The starting design is a 64-residue minibinder that lays two helices against a largely helical face of TraA, a protein from Pseudomonadota.

Target sequence: MEVTNNEIAERRAMFEALNRETSEAAVAFRDYWRKEGERWREADKLVKSVVRGETPVTDEVIENCRLAVMRLHQIRYVLGQLMLPVGSPSPGVLDAVMDVIRRIGNDTTEATKNLKLILGWQAAARIEVEPE

Starting binder sequence: MKEELFKRLKELSEKLKELFKQIEAVSESGEPDSNEIIVELLEAKNAVHDEKFSVLEKIFEADN

Predicted structure:
Amino acid sequence: MEVTNNEIAERRAMFEALNRETSEAAVAFRDYWRKEGERWREADKLVKSVVRGETPVTDEVIENCRLAVMRLHQIRYVLGQLMLPVGSPSPGVLDAVMDVIRRIGNDTTEATKNLKLILGWQAAARIEVEPE
Amino acid sequence: MKEELFKRLKELSEKLKELFKQIEAVSESGEPDSNEIIVELLEAKNAVHDEKFSVLEKIFEADN
């Protein structure tokens, strides 16, 4: 429970080595998010507008929503892996990543719920129109 | 206590890998109801992520 000065130094050295790998993963996350974030935001807007009845349910919109939700889940997985078993993070990087993980978690949960609703509506629409 | 938290993180990460494999398999299957199955797997994945986040939060609090 108590931590000696030698243990602090050992943890810091170990942390710095892992932080180098975490920094590479943080760069990969940032680069990934830069590429995928705009598409996700567009699809999230579309998912919400479909749920609100403002945008027609089309196969293209549904596919875009599904891809966006799957990307959010992949992002959550990668962030979870970046928060690997160290528990001794660099303060600035960890705080930023934890904040992003929390917000992405909320967004992913909401997006998954909206996708489920849209798929239910698609199924209902097919029953009414499918014979044609 | 902290060792138990790290052990739980590893367990949850393995569950996520398995769920990802299941989603991939369903996506590649081309089955007519694959989207509904994928959503159920994504919901299960969300629950695992939520628990993993809670465990990470506890580890962070223990360090502070």

The binder's first helix rests Phe6, Leu16 and Ile23 on the target's Val86, Tyr77 and Met70, respectively. Its second helix makes most of the contacts, running from the target's Arg66 and Leu119, past His73 and Arg76, to Leu94. Along the way, binder residues Glu43, Asp50 and Glu57 form salt bridges with the target's Lys116, Arg76 and Arg102.

All structures and binding changes here are computed, not measured, and reflect how a structure prediction model rates each variant's interface. Each mutant is built on and compared with the parent sequence, meaning the best design so far, and every edit is to the binder.

The first mutant, p.His49Gln, gives no predicted change and is set aside. In the second helix, His49 lies against the target's Arg76 and Tyr77, whereas glutamine keeps only Arg76. Hydrogen bonds to the target form at binder positions 27 and 45 and disappear at 13 and 46, perhaps an even trade.

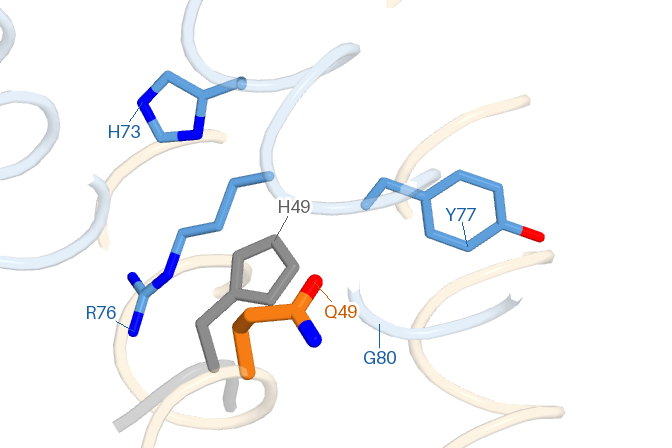
The edit p.His49Gln near the target's His73, Arg76 and Tyr77, with the old side chain gray, the new one orange and target residues blue. Throughout, dashed lines are the polar contacts of just the one model drawn; the text follows the consensus of the predictions, so the two can differ.

With p.Phe60Trp, the result is a predicted loss. Near the end of the second helix, Phe60 touches the target's Leu94. Tryptophan reaches Met98 as well, but the binder's Leu56 leaves the target's Met83, so the larger ring may gain its contact at a neighbour's expense.

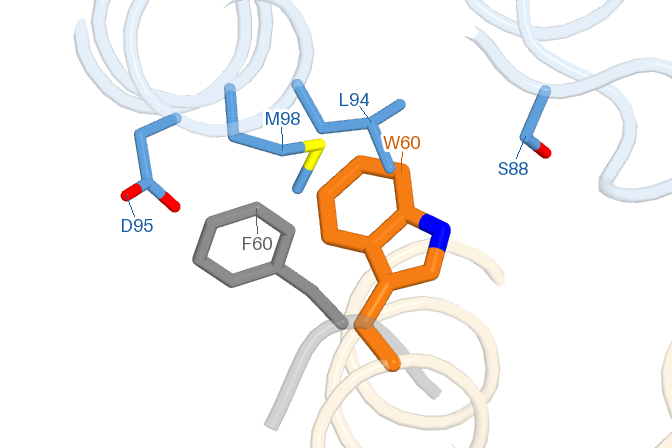
The edit p.Phe60Trp beside the target's Leu94 and Met98.

The edit p.Asn46Asp leaves predicted binding about level and is not kept. Midway along the second helix, Asn46 touches the target's His73 and hydrogen bonds to Arg76 and Thr112. Aspartate forms a salt bridge with that arginine, hydrogen bonds to His73 and Thr112, and touches Thr109. The charge looks well matched, yet brings no clear advantage here.

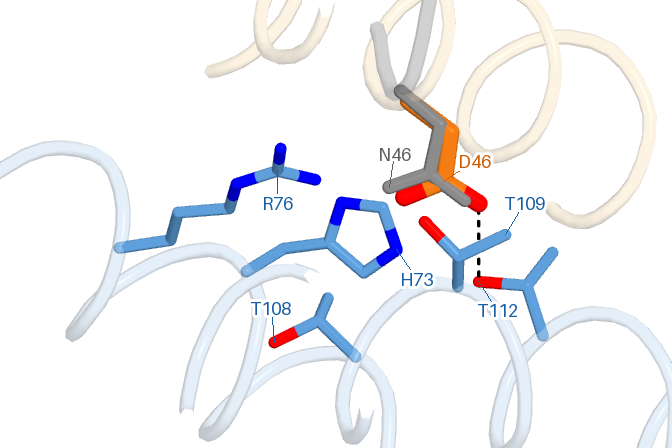
The edit p.Asn46Asp among the target's His73, Arg76, Thr109 and Thr112.

A predicted loss follows from p.His49Phe. Histidine sits against the target's Arg76 and Tyr77, but with phenylalanine the complex cannot be placed reliably, so there are no new contacts to interpret. A ring unable to hydrogen bond may suit this partly polar site poorly.

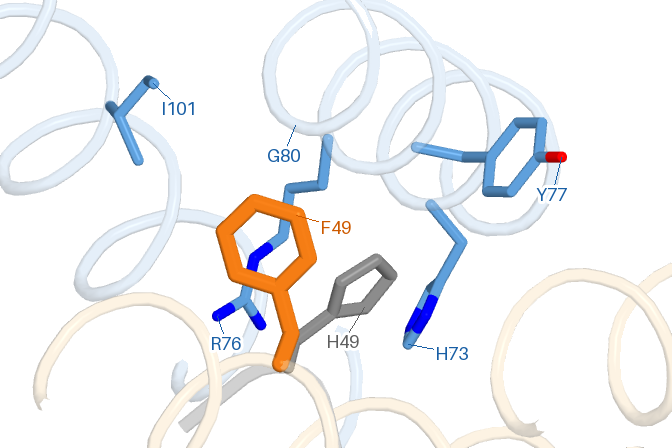
The edit p.His49Phe with the target's His73, Arg76, Tyr77 and Gly80.

Next, p.Ser13Thr brings a predicted gain and becomes the parent sequence. In the first helix, Ser13 hydrogen bonds to the target's Gln81, while threonine only grazes Gln81 and Tyr77. The contacts do not explain the improvement.

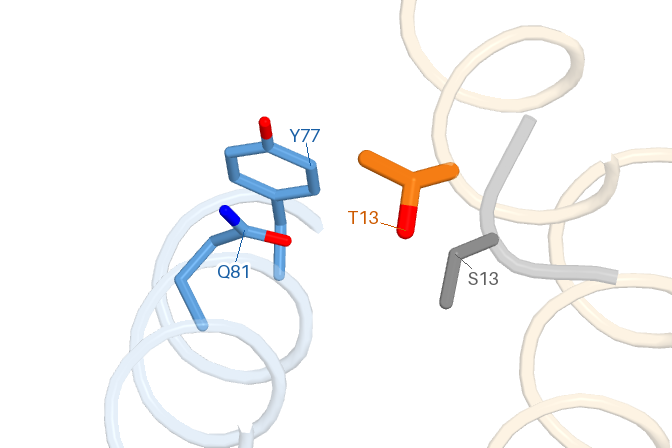
The edit p.Ser13Thr near the target's Tyr77 and Gln81.

The double mutant p.Lys45Asp with p.Asn46Asp yields a predicted gain, and both edits are carried forward. Where Lys45 only leaned on the target's His73, Asp45 also hydrogen bonds to it. Asp46 again bridges to the target's Arg76 and hydrogen bonds to His73 and Thr112. Elsewhere, the binder's Phe20 meets the target's Gln74 and its Ser27 reaches Arg66 and Met70, while some packing on Gly80 and Met83 goes.

Replacing a positive charge and an amide with acids plausibly suits the area around the target's Arg76. Although Asp46 alone was neutral in an earlier background, Asp45 has not been tested alone, so the credit belongs to the pair.

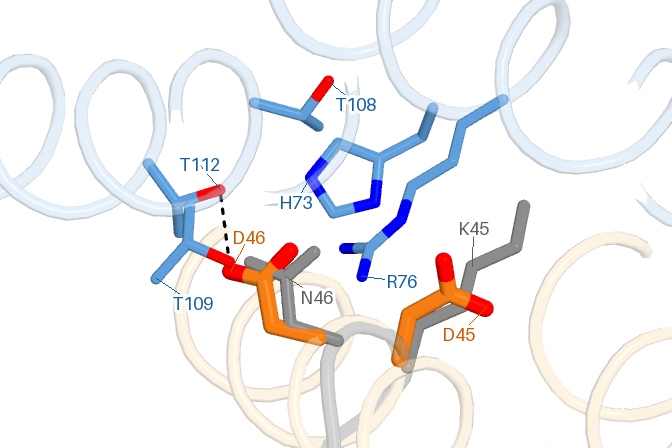
The edits p.Lys45Asp and p.Asn46Asp near the target's His73, Arg76 and Thr112.

On this parent sequence, p.Phe60Trp makes no predicted difference and is left out. Phe60 now touches the target's Val86, Leu94 and Met98, and tryptophan retains only Leu94. In neither background does the extra bulk help on this hydrophobic patch.

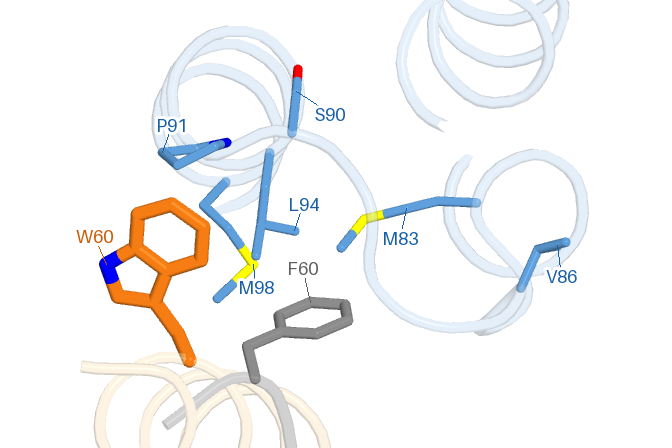
The edit p.Phe60Trp among the target's Val86, Leu94 and Met98.

Predicted binding also holds steady with p.Phe20Val, and the parent sequence stands. The ring of Phe20, in the first helix, lies on the target's Gln74, which the shorter valine hardly reaches. That contact seems to contribute little.

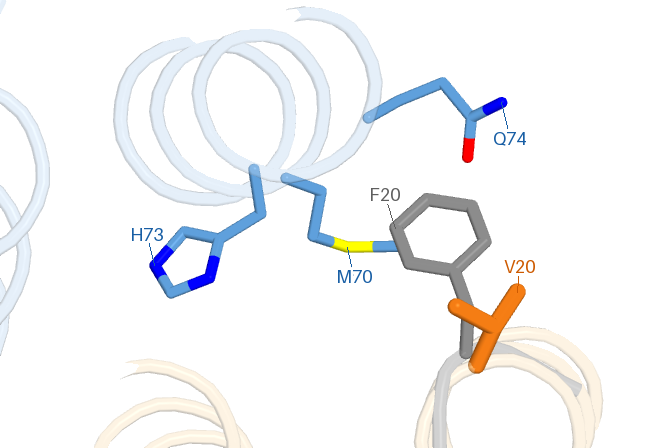
The edit p.Phe20Val near the target's Met70, His73 and Gln74.

The mutant p.Phe53Asp comes out even in the prediction and is not adopted. From the second helix, Phe53 covers the target's Met98, Ile101 and Arg102. Aspartate keeps Ile101 and forms a salt bridge with Arg76. A new charge pair may make up for lost packing, which would let very different side chains serve here.

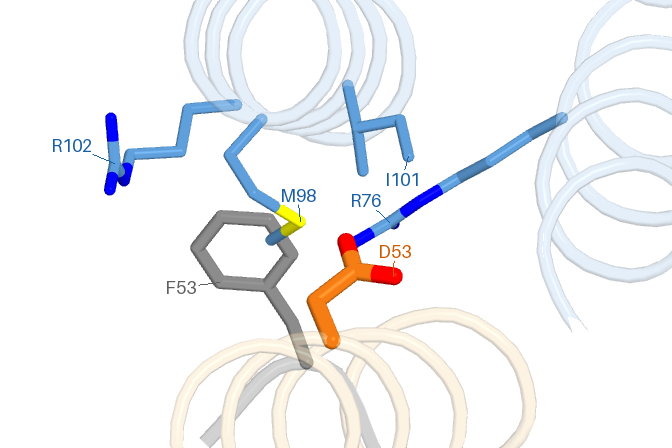
The edit p.Phe53Asp with the target's Arg76, Met98, Ile101 and Arg102.

Combining p.Thr13Leu and p.Leu42Asn causes a large predicted loss. Leucine at 13 settles on the target's Leu84, which threonine only brushed. In the second helix, Asn42 keeps Leu42's contact with the target's His73, adds a hydrogen bond to it and touches Thr112. However, the binder's Ser27, Val39 and Asp46 lose their links to the target's Arg66, Leu115 and His73, respectively. A polar group at 42 may disturb the surrounding packing, but either edit could be responsible.

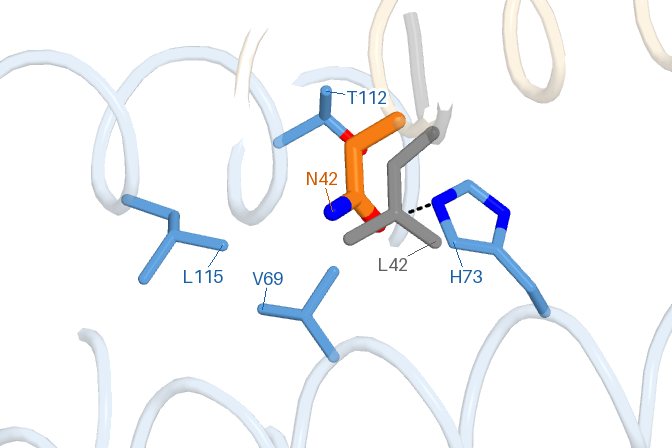
The edit p.Leu42Asn among the target's Val69, His73, Thr112 and Leu115.

For p.Asp46Val, the predicted loss is again large. Valine still touches the target's Thr109, but cannot supply aspartate's salt bridge to Arg76 or its hydrogen bonds to His73 and Thr112. The binder's Lys52 also trades its bond to the target's Gln81 for one to the backbone of Gly80. The likely cost is leaving the polar groups around position 46 without their partner.

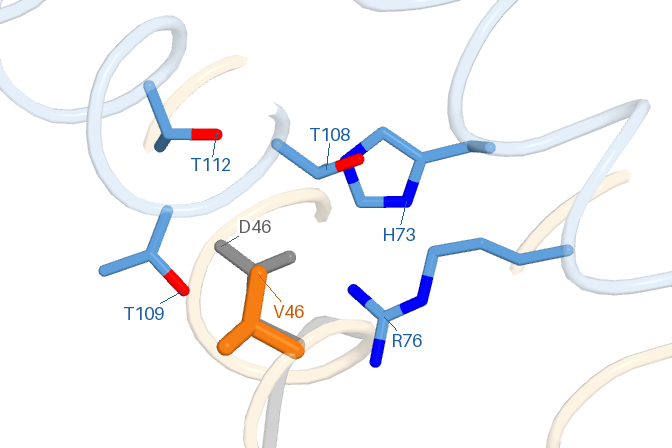
The edit p.Asp46Val facing the target's His73, Arg76, Thr109 and Thr112.

A large predicted loss comes with p.Ile38Asn. Early in the second helix, Ile38 presses against the target's Arg66, whereas asparagine only skims Arg66 and Met70. Farther along, the binder's Leu56 regains the target's Met83 and its Phe60 leaves Met98. Arginine has a long nonpolar stem, which isoleucine probably covers better than a small amide can. Asparagine is also less favorable in a helix.

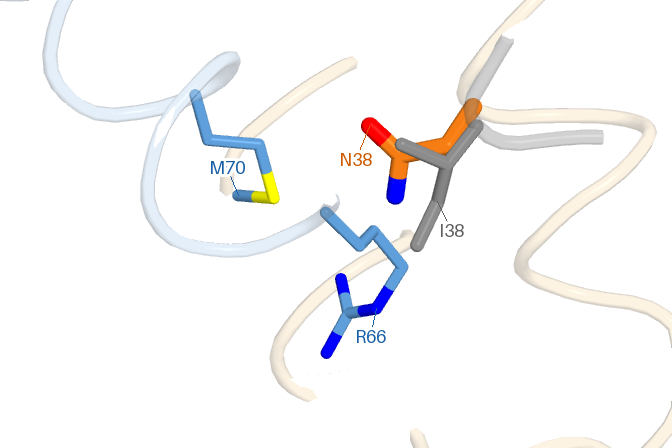
The edit p.Ile38Asn beside the target's Arg66 and Met70.

The edit p.Asp46Phe produces a large predicted loss. The ring spreads over the target's Arg76, Thr108, Thr109 and Thr112, but aspartate's salt bridge and hydrogen bonds are gone, and the binder's Asp45 lets go of the target's His73. Since valine fares badly too, while asparagine and aspartate were comparable, polar bonding appears to matter more here than surface coverage.

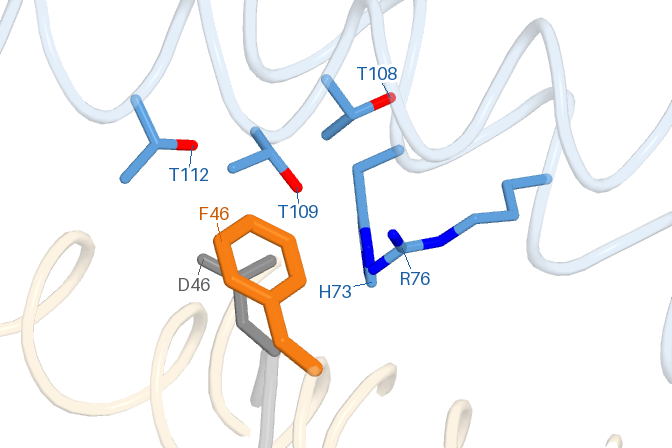
The edit p.Asp46Phe against the target's Arg76, Thr108, Thr109 and Thr112.

With p.Phe20Thr there is no appreciable predicted change, so the parent sequence stays. Threonine gives up the ring's contact with the target's Gln74 and finds no consistent replacement. As with valine, this suggests that position 20 bears little of the load.

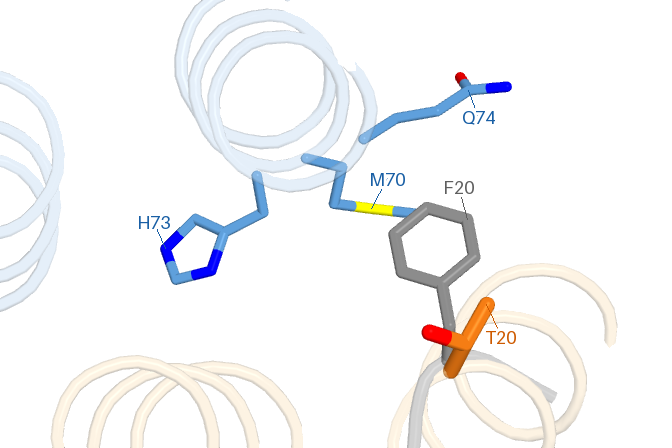
The edit p.Phe20Thr near the target's Met70, His73 and Gln74.

The pair p.Phe20Ser and p.Leu42Thr gives a predicted loss. Position 20 moves from the target's Gln74 to Tyr77, and Thr42 stays on His73. The binder's Asp45 and Asp46 pick up the target's Arg76 and Thr109, but the same links to Arg66, Leu115 and His73 disappear as in the mutant carrying Asn42. That repetition, and the tolerance of position 20, cast suspicion on removing Leu42, although no single edit confirms it.

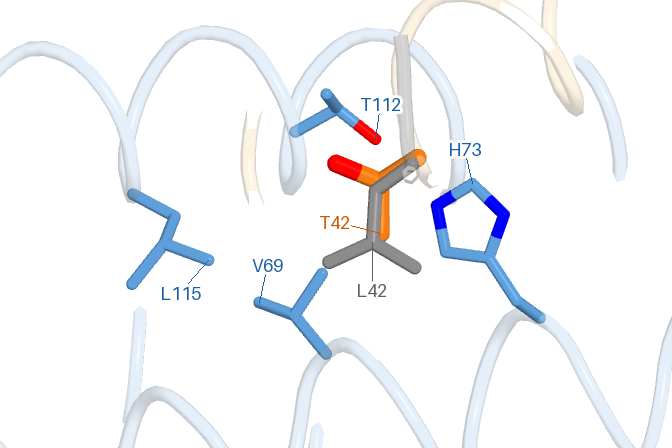
The edit p.Leu42Thr among the target's Val69, His73, Thr112 and Leu115.

Predicted binding is essentially unchanged by p.Asp50Gln, which is not retained. Glutamine drops this second-helix position's salt bridge with the target's Arg76 and makes no lasting contact. The binder's Asp45 now pairs with that arginine, so a nearby acid may be standing in.

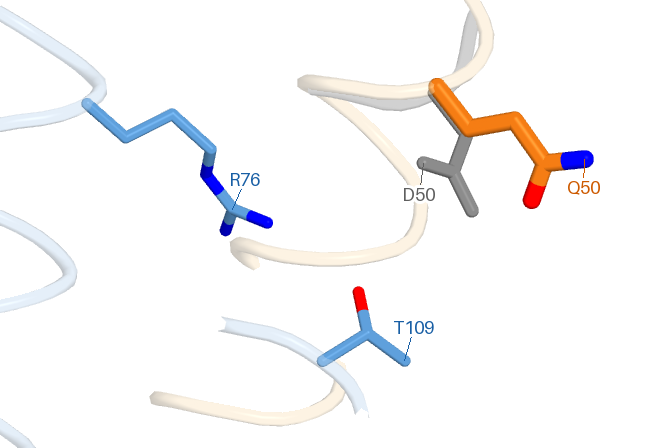
The edit p.Asp50Gln near the target's Arg76 and Thr109.

The mutant p.Asn35Asp is neutral in the prediction and is passed over. At the start of the second helix, asparagine's hydrogen bond to the target's Arg66 becomes a salt bridge, and contact with Leu119 persists. The cost of drawing a charge away from water may offset the stronger attraction.

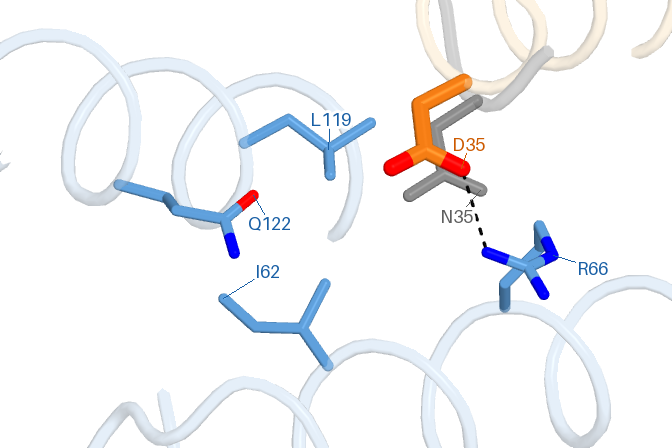
The edit p.Asn35Asp with the target's Arg66 and Leu119.

Tried on the current parent sequence, p.His49Gln delivers a predicted gain and is carried forward. This time glutamine keeps both of histidine's contacts, with the target's Arg76 and Tyr77, and adds hydrogen bonds to the backbone of His73 and Tyr77. The binder's Phe20, Leu42 and Asp46 also gain packing on the target's Tyr77, Met70 and His73, respectively. The same edit was neutral before Thr13, Asp45 and Asp46 arrived, so these may position the flexible amide where it can reach the backbone.

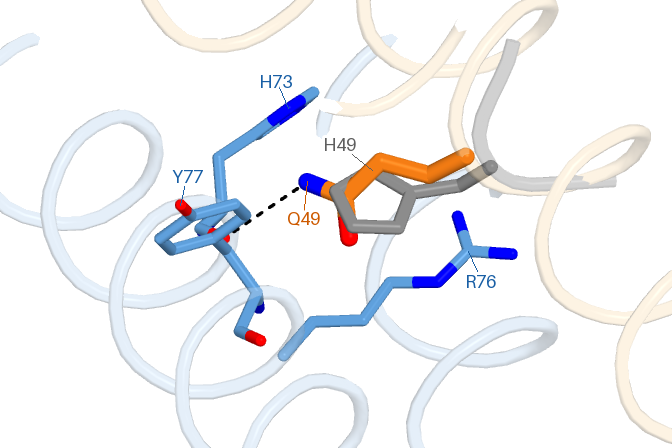
The edit p.His49Gln beside the target's His73, Arg76 and Tyr77.

The edit p.Thr13Phe results in a predicted loss. Where threonine lightly touches the target's Tyr77 and Gln81, the ring lies on Gln81 and Leu84, and the binder's Lys52 loses its hydrogen bond to Gln81. Bulk here may crowd that bond, a reading compatible with the loss in the double mutant carrying Leu13.

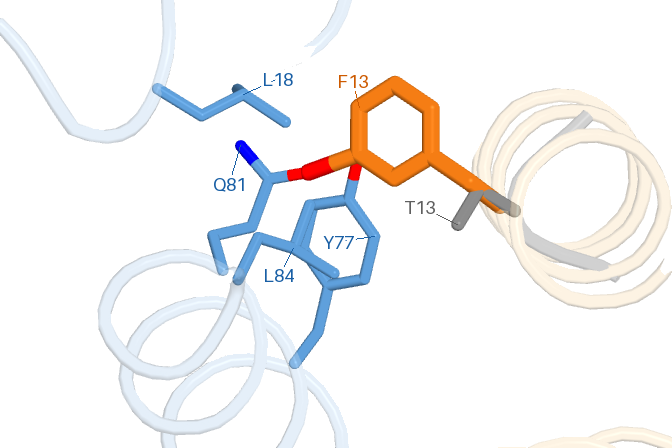
The edit p.Thr13Phe near the target's Tyr77, Gln81 and Leu84, with the old binder superimposed on the new pose.

The best design overall carries p.Ser13Thr, p.Lys45Asp, p.Asn46Asp and p.His49Gln. It shows a large predicted gain over the starting design, and its interface is modelled with confidence.

Final binder sequence: MKEELFKRLKELTEKLKELFKQIEAVSESGEPDSNEIIVELLEADDAVQDEKFSVLEKIFEADN

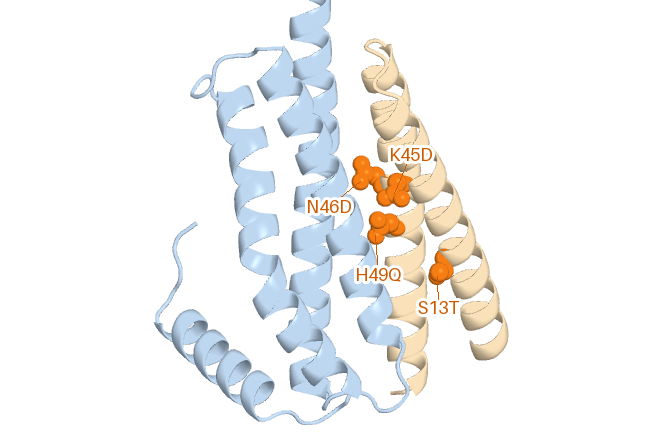
The whole final complex, with the target pale blue, the binder pale orange and side chains that differ from the start as orange spheres.

The predictions favor a polar centre facing the target's His73, Arg76 and Thr112. Binder position 46 needs a small side chain that can hydrogen bond, with aspartates at both 45 and 46 the best combination tried. In that setting, glutamine at 49 is favored and reaches the target's backbone.

Beside this centre, the predictions favor nonpolar packing: isoleucine at binder position 38 against the target's Arg66 and Met70 and, less certainly, leucine at 42 against Met70 and His73. Threonine is preferred at 13, and phenylalanine suffices at 60. Positions 20, 35, 50 and 53 tolerate the single edits tried, without benefit. The salt bridges from the binder's Glu43 and Glu57 to the target's Lys116 and Arg102 appear in both the starting and final designs, but their worth is untested.

The choices to avoid, by these predictions, are hydrophobic side chains at binder position 46, phenylalanine at 13 or 49, asparagine at 38 and probably small polar residues at 42.